The target is a t-SNARE coiled-coil homology domain-containing protein from Naegleria. Its site runs along a helical face where hydrophobic side chains are flanked by charged ones.

Target sequence: MSTQKQHHNSKSTNDQDFEAYLKAQKHHYEQQDKLLDIAFNKVQNIKSIAIDIGKELDSHKEMLDDMDEEVQKQKQKLKTMNRKLDKLNGESSSTAPTSSSSGVFSFWKWFW

The starting minibinder, with 87 residues in two helices: MSEEERIRELREEIAEVLEEVGRLMEDVEELMGIVLRLAPERPGKAAEYLRYIAEANEKIAYILRTLAEVIEELEEIEEEERRLRRR

Modelled complex:
């Protein structure tokens, strides 16, 4: 591929070979334009989706920030009251939650 | 517009979406942290937001797969351009 057919290309300096070259080149650029158009459309679509997700996430975080602040105040005061804390998860290892120090309300306590 | 300019523009758009996805993943992680703290006190609400996080992650996965496709398509276009031209 790197080397063209040099032994025959010079014979085709006429309109036949030149016209075929121009047609192939035009077809190549048309194909490239179509591929770029498709790629641009895909990117614009997912960009719009990403923006929408971002707005939804921001809205939910704002609503949950008020609830999180309230829960944190209650958790710090109820730390001493949570002796019977393992009921919902059915796990008897209530000692595991306390090993997660500042994360006493961590993911492991809820799931395990 | 030249093909090189279109390719550069597409690269910039891809980079912008990649950065936005990175921010979305950080936001999901923050929301998950709140859900984990909320779950002992408001388990029904935590479950509601877990479902919402799952939906967001599905859309993020679609974005990532689409980005991978576009990056591969762009790489093919650029490789073909290199073969046809030396500049």
């Amino acid at each position: 591929m790197s080397t063209q057919k040099q032994h025959h290309n010079s014979k085709s300096t006429n309109d036949q070979d030149f016209e075929a070259y121009l047609k192939a080149q035009k077809h190549h650029y048309e194909q490239q334009d179509k591929l770029l158009d498709i790629a641009f459309n895909k990117v614009q679509n997912i960009k719009s989706i990403a923006i929408d997700i971002g707005k939804e996430l921001d809205s939910h975080k704002e609503m949950l920030d008020d609830m999180d602040e309230e829960v944190q105040k209650q958790k710090q005061k109820l730390k001493t009251m949570n002796r019977k804390l393992d009921k919902l998860n059915g796990e008897s290892s209530s000692t595991a939650p306390t090993s997660s120090s500042s994360g006493v309300f961590s993911f492991w306590k809820w799931f395990w | 517009m030249s093909e090189e300019e279109r390719i550069r523009e597409l690269r910039e758009e891809i980079a912008e979406v990649l950065e936005e996805v990175g921010r979305l993943m950080e936001d999901v992680e923050e929301l998950m942290g709140i859900v984990l703290r909320l779950a002992p006190e408001r388990p029904g609400k935590a479950a509601e937001y877990l479902r919402y996080i799952a939906e967001a992650n599905e859309k993020i996965a679609y974005i990532l797969r689409t980005l991978a496709e576009v990056i591969e398509e762009l790489e093919e276009i650029e490789e073909e351009e290199r073969r046809l031209r030396r500049r």

All structures and outcomes here are computed predictions, untested by experiment. Each variant substitutes binder residues in the incumbent, the best design so far, and is compared with it. Substitutions carry forward only when a variant becomes the incumbent.

## Variant 1

Glu3 lies near target Asp33, Glu13 bonds to target Gln44 and Lys47, and Lys59 touches target Ile53. What happens with serine, aspartate and histidine in their respective places?

Result: Predicted binding is far weaker. No reliable pose emerges, so contacts cannot identify the cause.

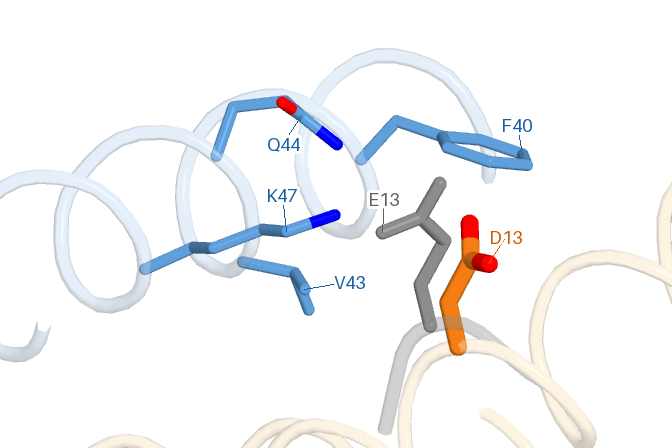
Aspartate (orange) in place of Glu13 (gray), overlaid on the incumbent's pose, with target Phe40, Val43, Gln44 and Lys47 (blue). In every panel, a dashed line is a polar contact in that particular model; the text goes by what most predictions agree on, which may be fewer bonds.

## Variant 2

Leu10 contacts target Ala39 and Phe40, while Glu81 grazes target Gln32. How does a variant fare with leucine in place of Glu3, valine in place of Leu10 and tyrosine in place of Glu81?

Result: It underperforms in silico. The binder docks differently, with Leu3 on target Met67 and Val10 on target Met63. Shortening Leu10 may loosen its original anchorage.

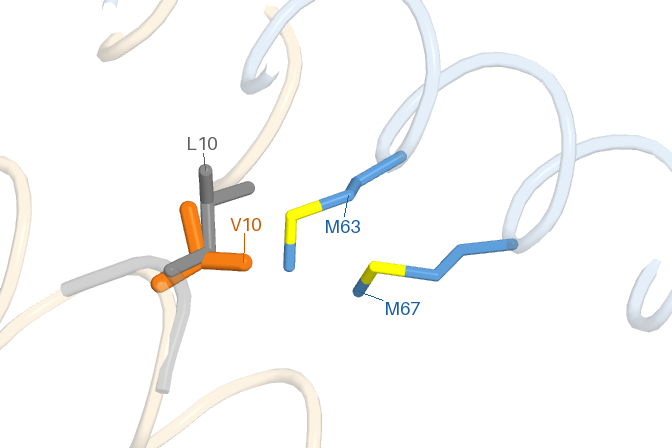
Valine in place of Leu10, with the old binder overlaid on the new pose, beside target Met63 and Met67.

## Variant 3

Lys45 touches target Met67, Tyr62 covers target Ile46 and Ile49, and Glu73 pairs with target Lys42. What do glutamate, glutamine and alanine do in their respective places?

Result: Predicted binding hardly changes. Glu45 keeps the methionine contact while Gln62 and Ala73 disengage, suggesting the lost contacts are dispensable.

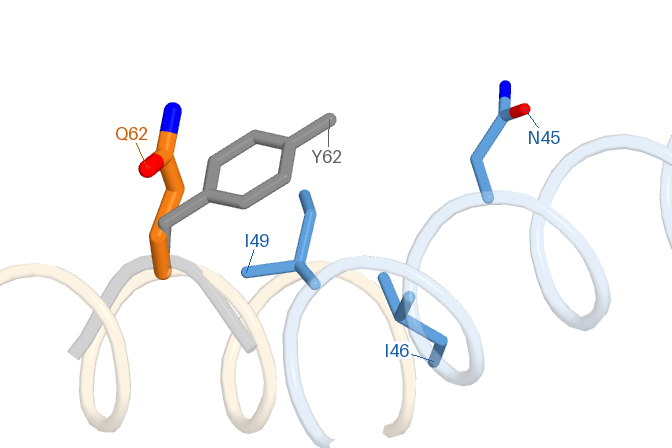
Glutamine in place of Tyr62, near target Asn45, Ile46 and Ile49.

## Variant 4

Ile77 meets target Leu35 and Leu36, and Leu84 meets target His28. What follows from valine in place of Ile77 and tyrosine in place of Leu84?

Result: The modelled interface holds steady. Val77 touches target Gln32 and Leu35, and Tyr84 target Gln25 and His28, apparently an even trade.

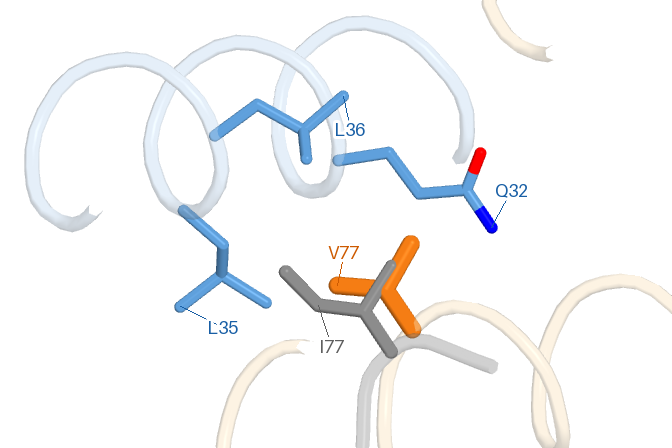
Valine in place of Ile77, near target Gln32, Leu35 and Leu36.

## Variant 5

Arg6 pairs with target Asp33 and Asp37, Tyr49 contacts target His60 and Leu64, and Ile63 contacts target Ile46, Ile49 and Ala50. What if isoleucine, glutamate and tryptophan, respectively, take their places?

Result: This is expected to reduce affinity sharply, and no dependable pose remains. Lost salt bridges, charge beside leucine and crowding could each contribute.

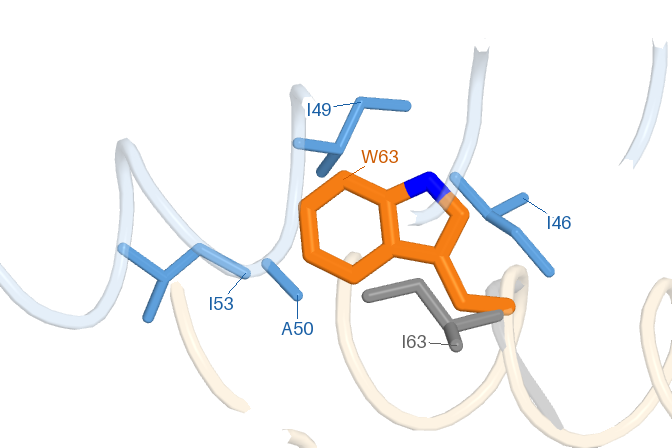
Tryptophan in place of Ile63, overlaid on the incumbent's pose, with target Ile46, Ile49, Ala50 and Ile53.

## Variant 6

Leu38 rests on target Met67. What comes of arginine in place of Leu38, aspartate in place of Glu13 and leucine in place of Ile63?

Result: The modelled interface deteriorates. Asp13 and Leu63 keep their predecessors' partners, but Arg38 leaves the methionine for target Asp68, which loses its salt bridge to binder Arg37. That exchange probably sacrifices packing for little gain.

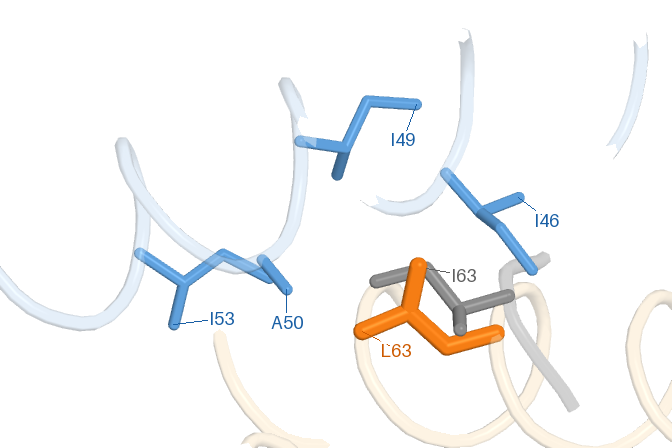
Leucine in place of Ile63, near target Ile46, Ile49, Ala50 and Ile53.

## Variant 7

Ile14 grazes target Val43, while Tyr52 engages target Glu56, Leu57 and His60. What happens with proline in place of Ile14 and threonine in place of Tyr52?

Result: The variant underperforms badly in silico, without a credible pose. Proline may disrupt the first helix, and threonine lacks tyrosine's reach.

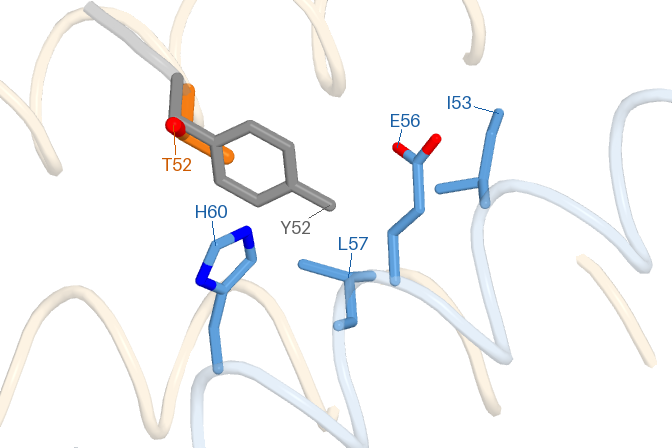
Threonine in place of Tyr52, overlaid on the incumbent's pose, with target Ile53, Glu56, Leu57 and His60.

## Variant 8

Lys45 contacts target Met67, and Ala56 scarcely reaches target Ile53. What follows from aspartate in place of Lys45 and isoleucine in place of Ala56?

Result: Predicted binding is stronger, and this becomes the incumbent. Asp45 retains the methionine contact, and Ile56 rests against target Ile53. The larger hydrophobic side chain plausibly fills a gap, though neither substitution is tested alone.

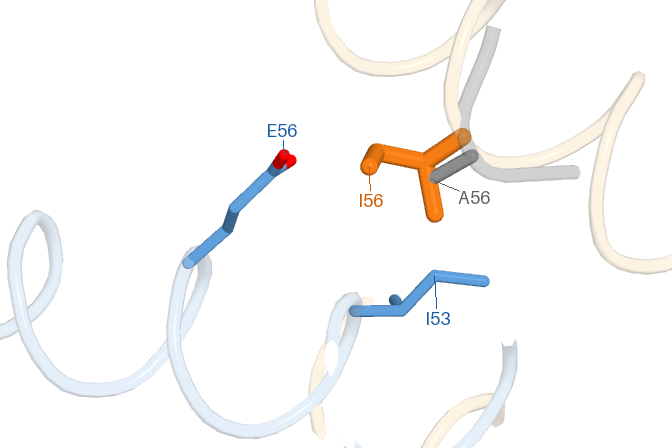
Isoleucine in place of Ala56, near target Ile53 and Glu56.

## Variant 9

Glu3 now touches target Tyr29 and Gln32, Glu30 pairs with target Lys61, and Pro40 meets target Trp110. What do arginine, leucine and isoleucine do in their respective places?

Result: Expected affinity stays similar. Arg3 gains a salt bridge to target Asp33, perhaps offsetting the one lost at position 30. Ile40 meets target Val104.

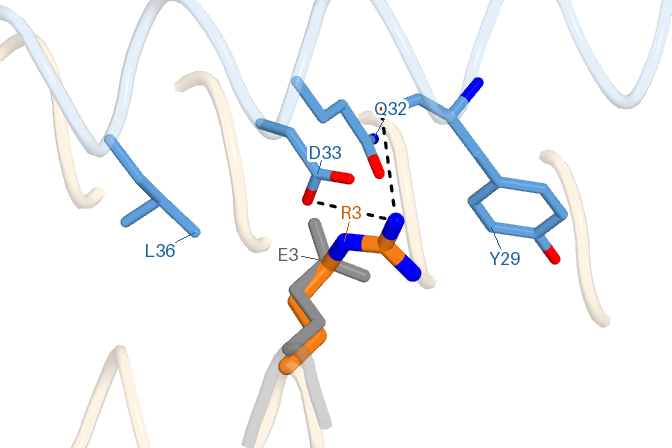
Arginine in place of Glu3, near target Tyr29, Gln32, Asp33 and Leu36.

## Variant 10

Tyr62 and Leu67 both contact target Ile46. What comes of phenylalanine in place of Tyr62 and lysine in place of Leu67?

Result: The modelled interface deteriorates severely, and the pose shifts. Phe62 preserves the ring's contacts, whereas Lys67 only brushes target Ile46. Charge in this hydrophobic patch is the likelier cause.

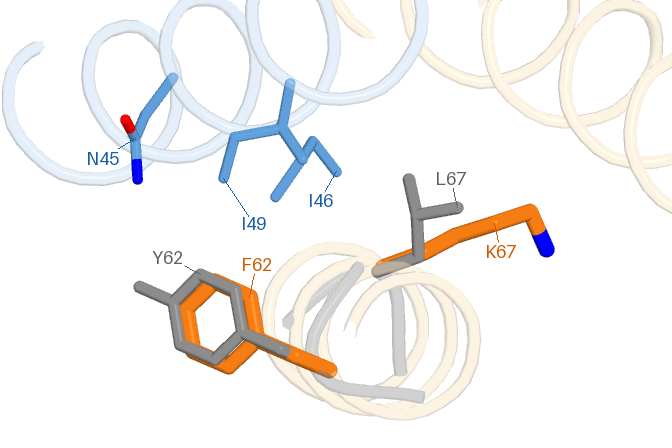
Phenylalanine and lysine in place of Tyr62 and Leu67, with the old binder overlaid on the new pose, beside target Asn45, Ile46 and Ile49.

## Variant 11

Arg6 bridges target Asp33 and Asp37, binder Leu36 has no lasting target partner, and Val70 contacts target Lys42 and Val43. What if glutamine, methionine and leucine, respectively, take their places?

Result: Predicted binding is much weaker, with no trustworthy pose. Losing arginine's charge or crowding position 70 may be responsible.

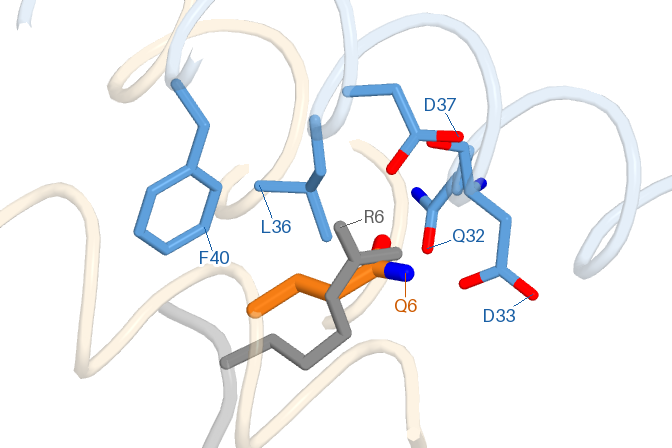
Glutamine in place of Arg6, overlaid on the incumbent's pose, with target Asp33, Leu36 and Asp37.

## Variant 12

Glu13 and Glu30 pair with target Lys47 and Lys61, respectively. What happens with phenylalanine in place of Glu13 and aspartate in place of Glu30?

Result: The variant roughly matches the incumbent in silico. Asp30 disengages, but Phe13 lies across target Phe40, Val43, Gln44 and Lys47, so packing may compensate for lost salt bridges.

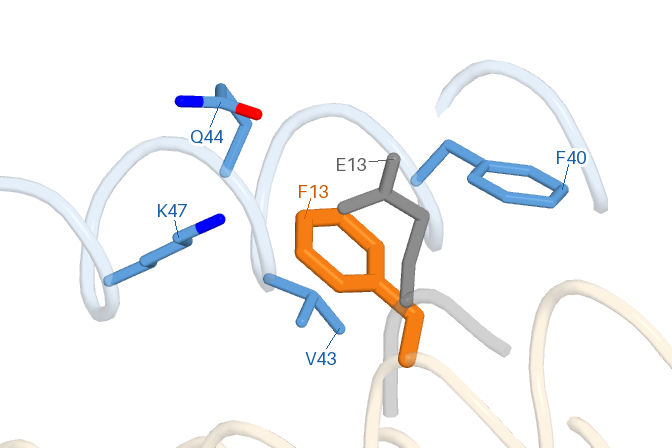
Phenylalanine in place of Glu13, near target Phe40, Val43, Gln44 and Lys47.

## Variant 13

Glu69 pairs with target Lys42, and Glu81 skims target His28, Tyr29 and Gln32. What follows from aspartate in place of Glu69 and histidine in place of Glu81?

Result: Little changes in predicted binding. Asp69 drops the salt bridge and His81 grazes target Gln32, suggesting both positions are peripheral.

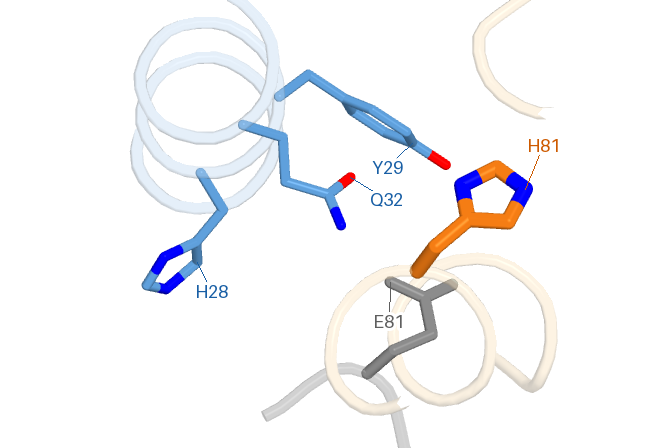
Histidine in place of Glu81, near target His28, Tyr29 and Gln32.

## Variant 14

Leu31 contacts target Leu64, Arg37 pairs with target Asp68, and Leu38 meets target Met67 and Val71. What do threonine, methionine and phenylalanine do in their respective places?

Result: Modelled affinity is about the same. Thr31 still touches target Leu64, Met37 reaches target Lys75, and Phe38 stays on target Met67. The retained packing seems sufficient.

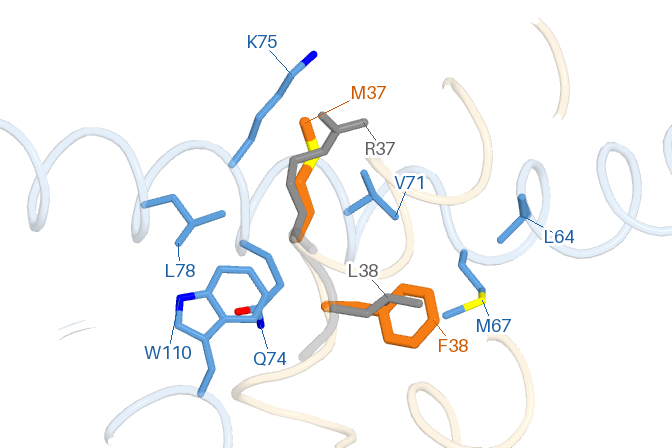
Methionine and phenylalanine in place of Arg37 and Leu38, near target Leu64, Met67, Val71 and Lys75.

## Variant 15

Leu38 sits against target Met67 and Val71, and Glu73 pairs with target Lys42. What comes of tryptophan in place of Leu38 and isoleucine in place of Glu73?

Result: Predicted binding stays level. Trp38 contacts target Leu64 and Met67 and hydrogen-bonds to target Asp68, while Ile73 meets target Leu35, Ala39 and Lys42. The contacts do not explain why no gain follows.

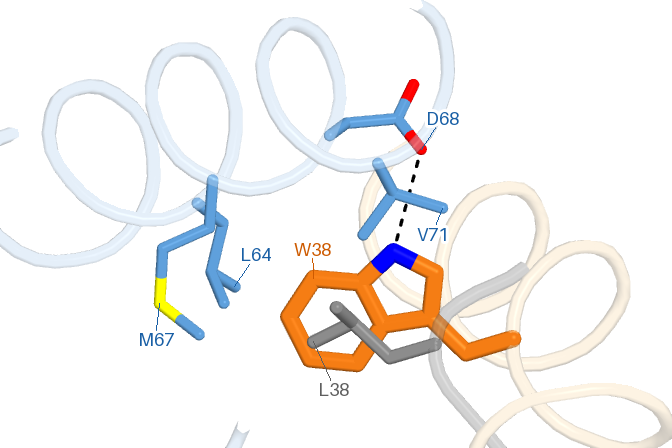
Tryptophan in place of Leu38, near target Leu64, Met67, Asp68 and Val71.

## Variant 16

Glu3 touches target Tyr29 and Gln32, Glu9 touches target Phe40, and binder Ala39 has no regular target partner. What if tryptophan, leucine and glycine, respectively, take their places?

Result: Performance in silico is comparable. Trp3 contacts target Gln32, while neither Leu9 nor Gly39 engages, so these positions probably contribute little.

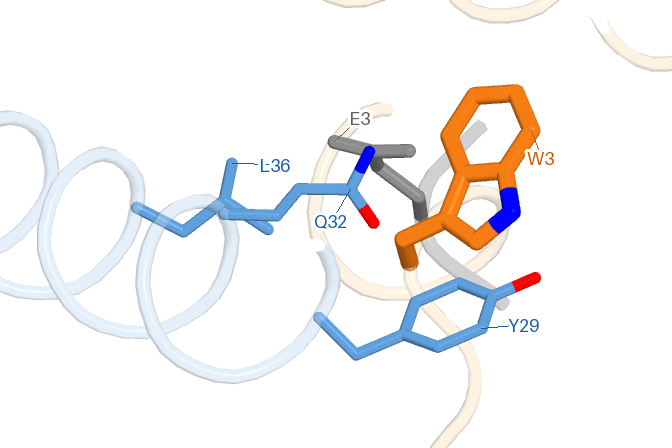
Tryptophan in place of Glu3, near target Tyr29, Gln32 and Leu36.

## Variant 17

Glu3 lies on target Tyr29 and Gln32, and Ile63 among target Ile46, Ile49 and Ala50. What happens with leucine in place of Glu3 and tryptophan in place of Ile63?

Result: The pair is expected to reduce affinity greatly, and no convincing pose appears. Position 3 accepts other side chains and variant 5 also carries Trp63, so crowding by tryptophan is the likeliest explanation.

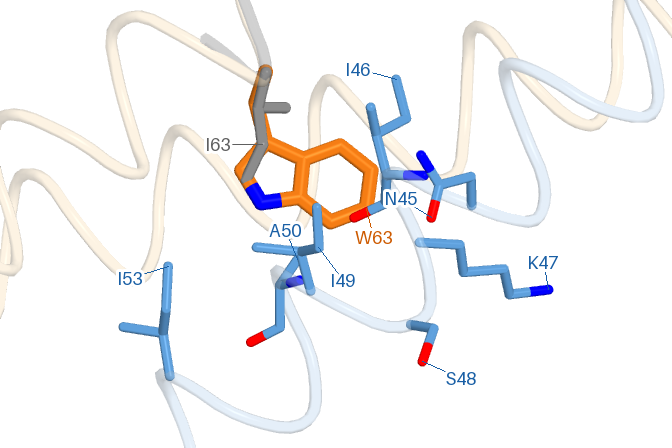
Tryptophan in place of Ile63, overlaid on the incumbent's pose, with target Ile46, Ile49, Ala50 and Ile53.

## Variant 18

Leu31 contacts target Leu64, Tyr49 meets target Leu64 and Met67, and Ile77 engages target Gln32, Leu35 and Leu36. What do asparagine, phenylalanine and leucine do in their respective places?

Result: The modelled interface improves, making this the incumbent. Asn31 hydrogen-bonds to the backbone of target Leu57, Phe49 spans target His60, Met63, Leu64 and Met67, and Leu77 keeps the same neighbours. The new bond and broader nonpolar packing may both help, but their effects cannot be separated.

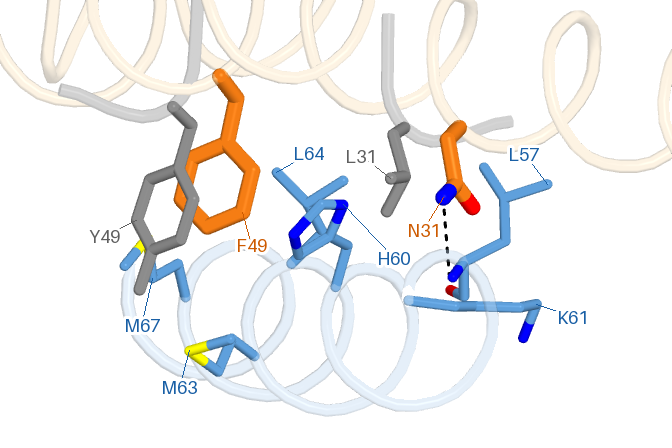
Phenylalanine and asparagine in place of Tyr49 and Leu31, near target Leu57, His60, Lys61, Met63, Leu64 and Met67.

## What the predictions favor

Variant 18 is the best overall, carrying Asn31, Asp45, Phe49, Ile56 and Leu77. Its predicted binding is far stronger than the starting design's.

Final sequence: MSEEERIRELREEIAEVLEEVGRLMEDVEENMGIVLRLAPERPGDAAEFLRYIAEINEKIAYILRTLAEVIEELEELEEEERRLRRR

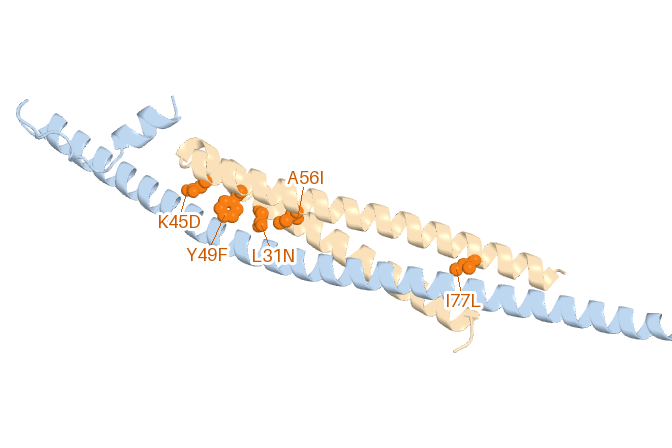
The final complex, with the target pale blue, the binder pale orange and side chains that differ from the start as orange spheres.

The predictions favor a continuous hydrophobic stripe along the target helix. That means aliphatic side chains at binder positions 10, 56, 63, 67 and 77, a nonpolar residue at 38 against target Met67, and phenylalanine at 49. Polar support comes from binder Arg6 facing target Asp33 and Asp37, and from Asn31 reaching the target backbone. Salt bridges from binder positions 13, 30, 37, 69 and 73 appear replaceable.

Because substitutions come in groups, the cautions are inferences: in the binder, avoid tryptophan at 63, positive charge at 38 or 67, proline within the first helix at 14, and removal of Arg6, Leu10 or Tyr52.